Scientist: A lysine on one helix of our target, acylphosphatase from Motilimonas, stands out: the starting nanobody meets it with a salt bridge, a hydrogen bond and nonpolar packing.

The target sequence is: MAHIGVEVLVSGVVQGVGFRFFTTREAEKLEITGHVSNLADGDVRVEAYGDPANIKTLLAWLEHGPNSAKVAHLVAKEIPFKQVHAFTVE

The starting nanobody is: QVQLVESGGGLVQAGDSLRLSCAASGRTSPIAAMAWFRQAPGKEREFVAAIRWSDGSTYYADSVRGRFTISKDNAKNTVNLRMNSLKSEDTAIYYCAATRLKSKGIIGRVFLYDYWGQGTQVTVSS

This is the structural model for those sequences.
Amino acid sequence: MAHIGVEVLVSGVVQGVGFRFFTTREAEKLEITGHVSNLADGDVRVEAYGDPANIKTLLAWLEHGPNSAKVAHLVAKEIPFKQVHAFTVE
Amino acid sequence: QVQLVESGGGLVQAGDSLRLSCAASGRTSPIAAMAWFRQAPGKEREFVAAIRWSDGSTYYADSVRGRFTISKDNAKNTVNLRMNSLKSEDTAIYYCAATRLKSKGIIGRVFLYDYWGQGTQVTVSS
């Protein structure tokens, strides 16, 4: 199956809790590229590209995040695939 | 492990209505959403409608919006698809599917769904 892209907005107690660091580690395990960033409104944004099955696994992880986080809400939308070479923190 | 069983398919005339049901059973993790997909011969499986379990929000493919209605019955762990004004283009095998993921923006994508029924045939003749 062709690679897909998703944009994910994660709300809750999600900044200052290692969310971006652990997201990067999970994405790398799953051969997912893209980036994770903190937004001014307190949300975390993930832009992820990869195999649909691996994206599904990442989404499942993001619904809970690291132990120090409290994820209240997660919204994902599909975006066009973009070829990027790593998963980074921005 | 969730088992899904569809019912209610059949042969009908264009313009008719039909109601499909899907019952969920077995060992459960909480189901976050249930959906109907369909597959016509020679085509890929396509999204029809979905309902999110937590708040009952409904989602429809453009091709069926206004004609089909998805609903759930919490007491029976079932989801229903009422199909009105059927067209020959609606002829397909209809599959019930379920996911444990709470993501809502991609609720119409096949890869999101972990559990699938065996399908029920709907045939609409002119």

How do they fit together?

Colleague: Every structure and every effect on binding here comes from computation, not experiment. The binder uses its CDR3 loop, at positions 101 to 114, numbered sequentially and not by an antibody scheme. Your lysine is the target's K56. The binder's D114 forms the salt bridge, while F111 hydrogen-bonds to it through the backbone and lies against target I4, P52 and K56. Binder L101 rests on target K56 and A60, and the backbones of K102 and S103 bond to target E63. Along a target strand, binder G105 makes a backbone hydrogen bond with A76, I106 covers A76 and K77, and R109 pairs with E78.

Scientist: Call the best design so far the parent. What does D114T do to it?

Colleague: It is predicted to weaken binding. Threonine has no negative charge to pair with the target's K56, so losing the salt bridge is the likely cause, though the design has no reliable pose to confirm that. D114 stays.

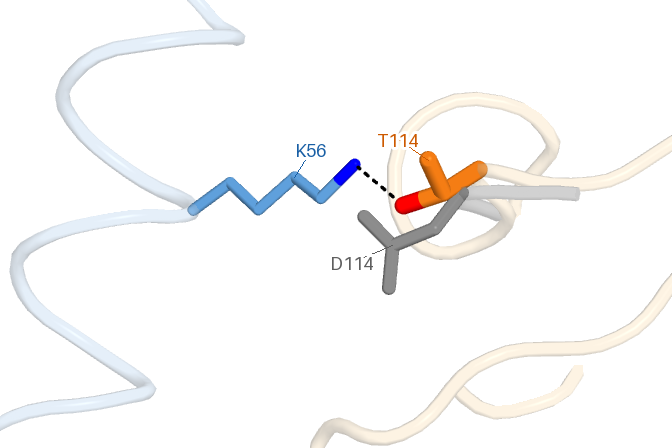
D114T is shown beside target K56, with the old side chain in gray, the new one in orange and the target residue in blue. Here and below, any dashes link polar atoms that lie close in one sampled model; the text goes by what most predictions agree on, which may be fewer bonds.

Scientist: What about L112F?

Colleague: That design is predicted to bind more tightly. Leucine and phenylalanine both only graze the target's K56, so direct contact doesn't explain it. The surrounding loop shifts its contacts: S103 gains a hydrogen bond to target E63, K104 replaces G105 as the backbone partner of target A76, and Y113 takes over the backbone bond to K56 from F111, which also stops packing against that lysine. Perhaps the ring settles the loop differently. This design becomes the parent.

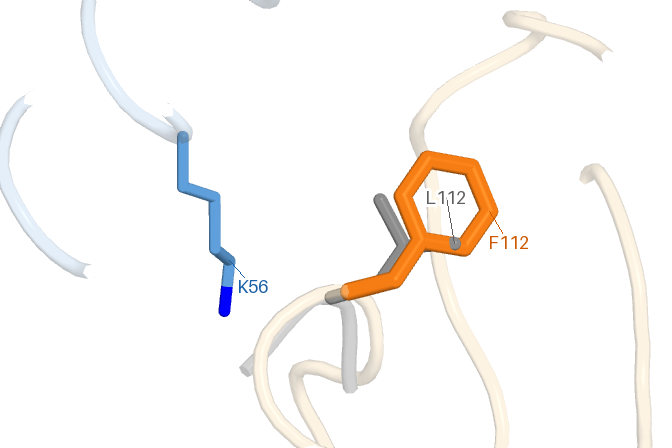
L112F is shown with target K56.

Scientist: And F111I, next door?

Colleague: Predicted affinity falls sharply. In the parent, F111 sits against the target's nonpolar I4 and P52, whereas the isoleucine design cannot be placed with confidence. Isoleucine is hydrophobic too, but shorter and branched near the backbone, which suggests this spot needs the reach or flat face of a ring.

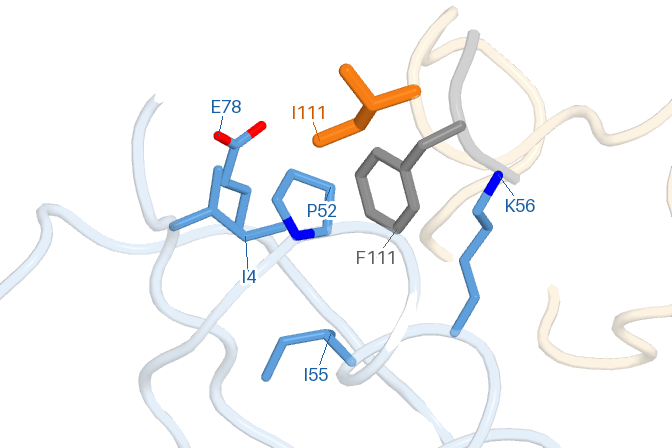
F111I is shown among target I4, P52, I55, K56 and E78.

Scientist: How does Y113D fare?

Colleague: It is predicted to be strongly deleterious. Y113 bonds to the target's K56 through its backbone, which aspartate could also do in principle, yet no dependable pose emerges. The contacts don't account for the loss, and the parent keeps its tyrosine.

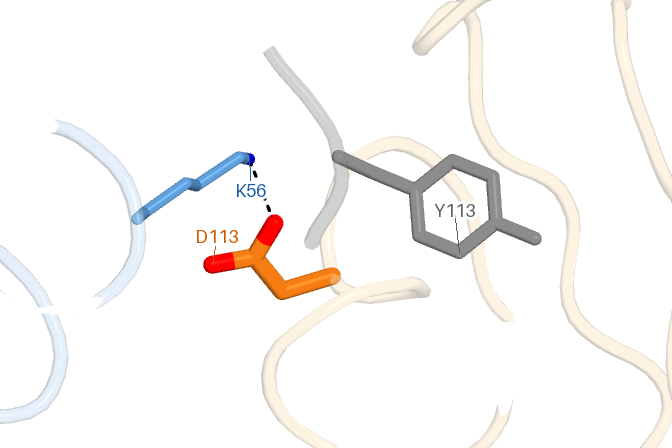
Y113D is shown beside target K56.

Scientist: What happens with D114W?

Colleague: The design is predicted to bind much more weakly. A bulky, neutral ring replaces the carboxylate that pairs with target K56, and the binder's placement becomes uncertain. Threonine and tryptophan differ greatly in size but both lack the charge, so I infer that the charge matters here.

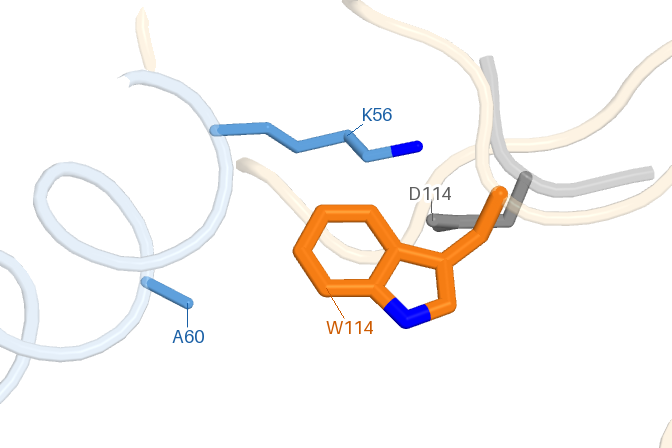
D114W is shown with target K56 and A60.

Scientist: Suppose the change is F111W.

Colleague: Predicted affinity rises. Where phenylalanine touches the target's I4 and P52, tryptophan spreads across I4, V6, I55, K56, L59 and E78, spanning helix and strands. It also hydrogen-bonds to E78 and, through its backbone, to K56, although binder S103 loses a hydrogen bond to target E63. An indole seems well matched to this surface, with a broad face for the nonpolar residues and an NH that can serve the acidic one. W111 joins F112 in the parent.

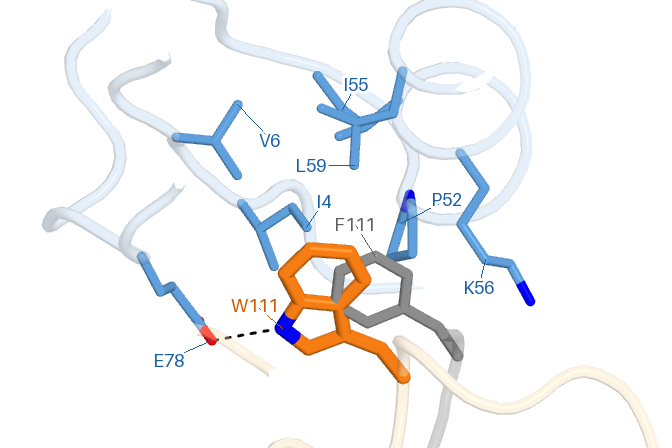
F111W is shown among target I4, V6, P52, I55, K56, L59 and E78.

Scientist: What does L101T do on that parent?

Colleague: It is predicted to weaken binding greatly. L101 now lies along the target helix, against K56, L59 and A60, and with threonine there is no trustworthy model of the complex. A shorter, more polar side chain probably cannot cover that patch, so leucine stays.

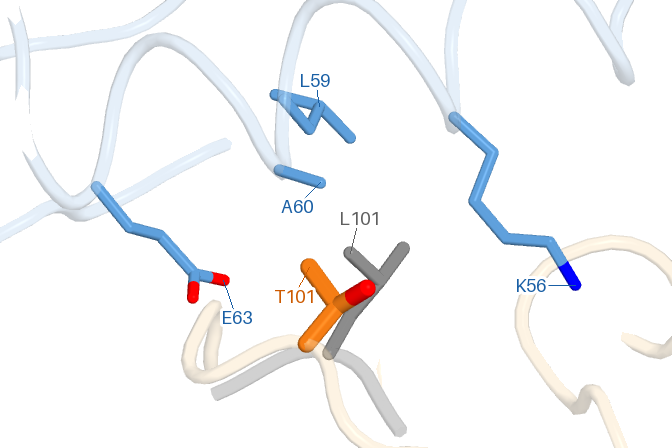
L101T is shown with target K56, L59, A60 and E63.

Scientist: And Y113D, now that W111 is present?

Colleague: Again predicted affinity drops steeply. The tyrosine only brushes target K56 in this parent, and the aspartate design still has no convincing pose. The ring may support the loop's shape, or a new negative charge beside the binder's D114 may be unfavorable. Either way, a residue with little target contact isn't necessarily free to change.

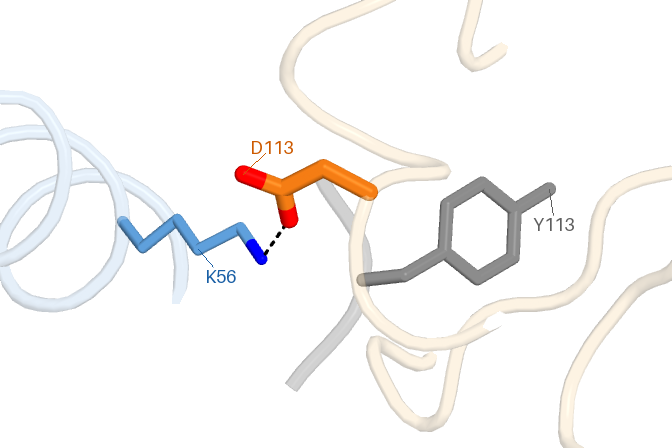
Y113D is shown next to target K56.

Scientist: How about G105I?

Colleague: That is predicted to be highly deleterious. Glycine hardly contacts the target's A76, while isoleucine packs against V75 and K77. Binder S103 also gains a bond to the A76 backbone, and I106 reaches target E78. But binder K104 loses its backbone hydrogen bonds with target L74 and A76, and S103 loses its backbone bond to E63. The added contacts apparently cannot make up for disrupting that backbone pairing. We keep G105.

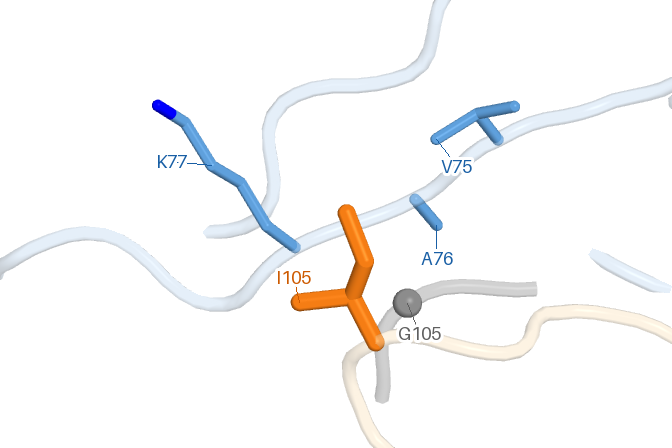
G105I is shown with target V75, A76 and K77.

Scientist: What comes of I106R?

Colleague: Much weaker predicted binding. I106 lies against the target's A76 and K77, and the arginine design finds no well-defined placement. Target E78 is nearby, but arginine would trade a compact nonpolar contact for a flexible positive charge beside K77, which may be the problem.

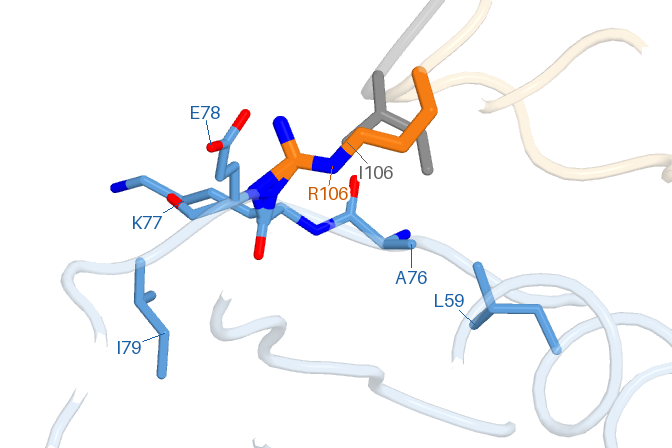
I106R is shown among target L59, A76, K77, E78 and I79.

Scientist: Back at the helix, what does L101F give?

Colleague: Predicted affinity falls a long way. Leucine contacts target K56, L59 and A60, whereas phenylalanine keeps K56 and A60 but misses L59. Binder K102 also loses its packing against target E63, and W111 its packing against K56 and E78. The rigid ring seems to fit poorly and disturb its neighbors, so hydrophobicity alone isn't enough.

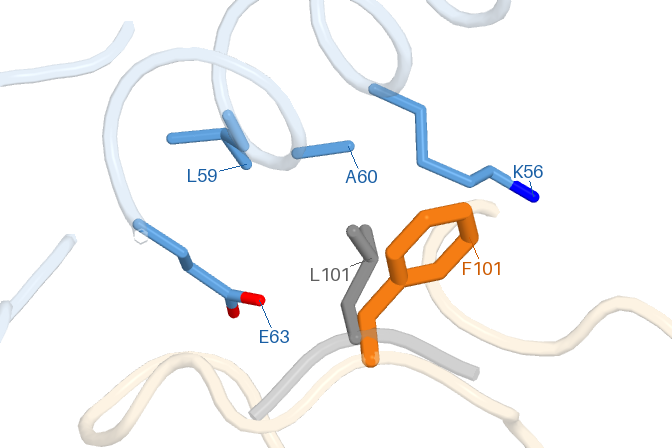
L101F is shown with target K56, L59, A60 and E63.

Scientist: And S103T?

Colleague: It is predicted to strengthen binding greatly. In the parent, serine offers a backbone hydrogen bond to target E63. Threonine keeps that, adds another hydrogen bond to E63, and nestles against target L74 and A76, while binder K102 gives up its packing against E63. Threonine retains a hydroxyl and adds a methyl group, which plausibly lets it serve both the acidic helix residue and the nonpolar strand surface. T103 is carried forward.

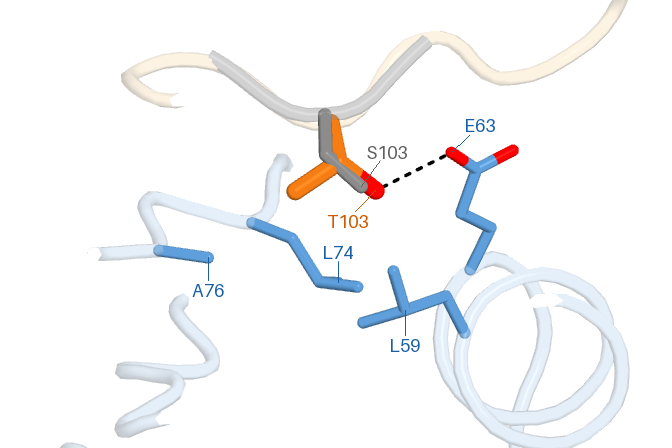
S103T is shown among target L59, E63, L74 and A76.

Scientist: With that in place, what about L101R?

Colleague: The design is predicted to bind far more weakly. Arginine forms a salt bridge with target E63 and still touches A60, but loses leucine's contacts with K56 and L59. The new ion pair apparently doesn't repay the lost packing. Taken with threonine and phenylalanine, this points to a need for a medium-sized aliphatic side chain.

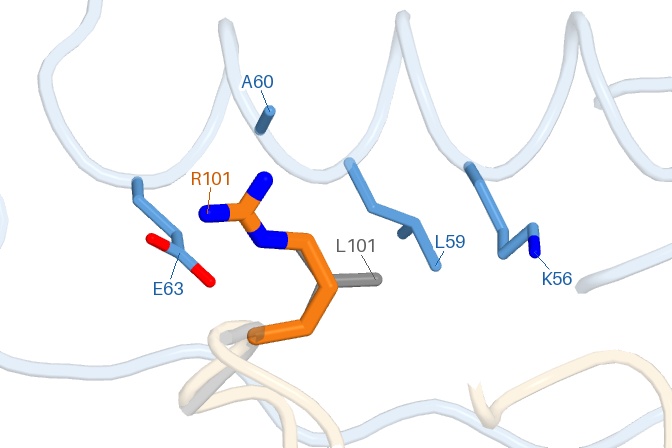
L101R is shown with target K56, L59, A60 and E63.

Scientist: How does G105T compare with the parent?

Colleague: Its predicted affinity is much lower. Unlike glycine, which just skims target A76, threonine contacts V75 and hydrogen-bonds to the A76 backbone, and binder K102 regains its packing against target E63. Yet K104 loses its backbone bonds with target L74 and A76, as it does with G105I, along with its contact with V75. A side chain here seems to displace K104 from the strand.

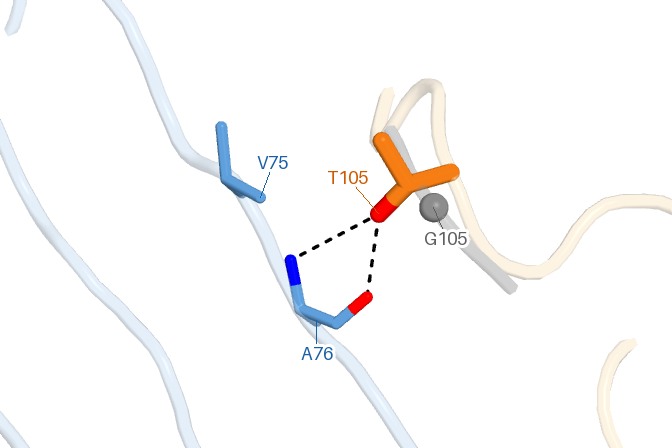
G105T is shown beside target V75 and A76.

Scientist: And G105K?

Colleague: That change is predicted to be strongly deleterious too. The lysine design gives no reliable pose to compare with glycine's light touch on target A76. Since nonpolar, polar and charged replacements all lose, glycine's small size or backbone freedom is probably what counts.

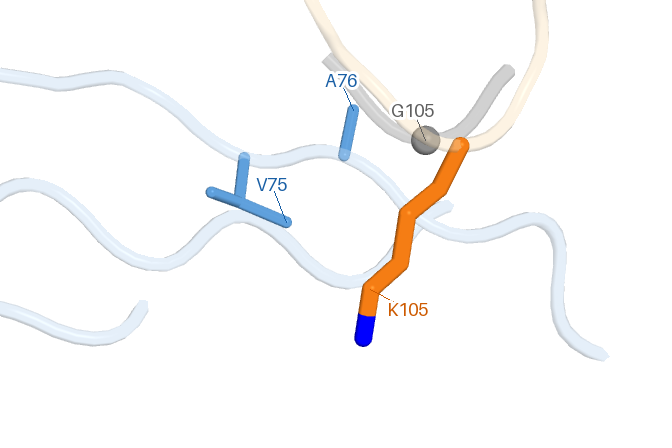
G105K is shown beside target V75 and A76.

Scientist: What does I106V do?

Colleague: It is predicted to be about neutral. Valine covers the target's A76 and K77 just as isoleucine does, so the extra carbon appears to add little. The parent keeps I106.

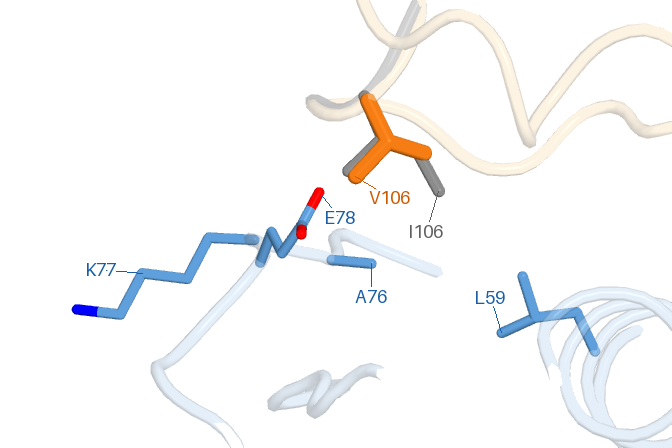
I106V is shown with target L59, A76, K77 and E78.

Scientist: Which design comes out best overall?

Colleague: The one carrying L112F, F111W and S103T. It is predicted to bind much more tightly than the start, with a confidently modelled interface.

Its sequence is: QVQLVESGGGLVQAGDSLRLSCAASGRTSPIAAMAWFRQAPGKEREFVAAIRWSDGSTYYADSVRGRFTISKDNAKNTVNLRMNSLKSEDTAIYYCAATRLKTKGIIGRVWFYDYWGQGTQVTVSS

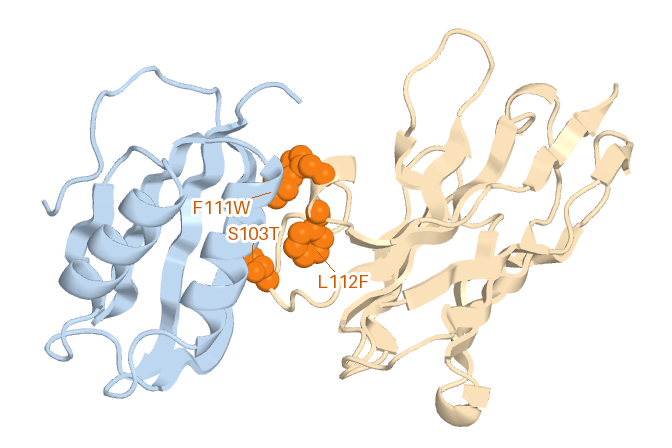
The whole final complex is shown with the target in pale blue, the binder in pale orange and the side chains that differ from the start as orange spheres.

Scientist: So what does this target want from a binder?

Colleague: The predictions favor a CDR3 that holds the helix and neighboring strands together. They favor tryptophan at binder position 111 for the target's nonpolar surface around I4, V6, I55 and L59, with E78 as a hydrogen-bond partner. Leucine suits 101, against the helix, and threonine suits 103, linking target E63 with L74 and A76. Isoleucine or valine serves at 106. Aspartate is preferred at 114, opposite target K56, and R109 pairs with target E78, though no change tests that pair. Phenylalanine at 112 and tyrosine at 113 are favored despite little side-chain contact with the target.

The predictions argue against removing the charge at 114, replacing the ring at 111 with isoleucine, or putting arginine at 106, aspartate at 113, or a polar or aromatic residue at 101. They also favor leaving glycine at 105, where new side-chain contacts appear to be worth less than the backbone pairing between the binder's K104 and the target's L74 and A76.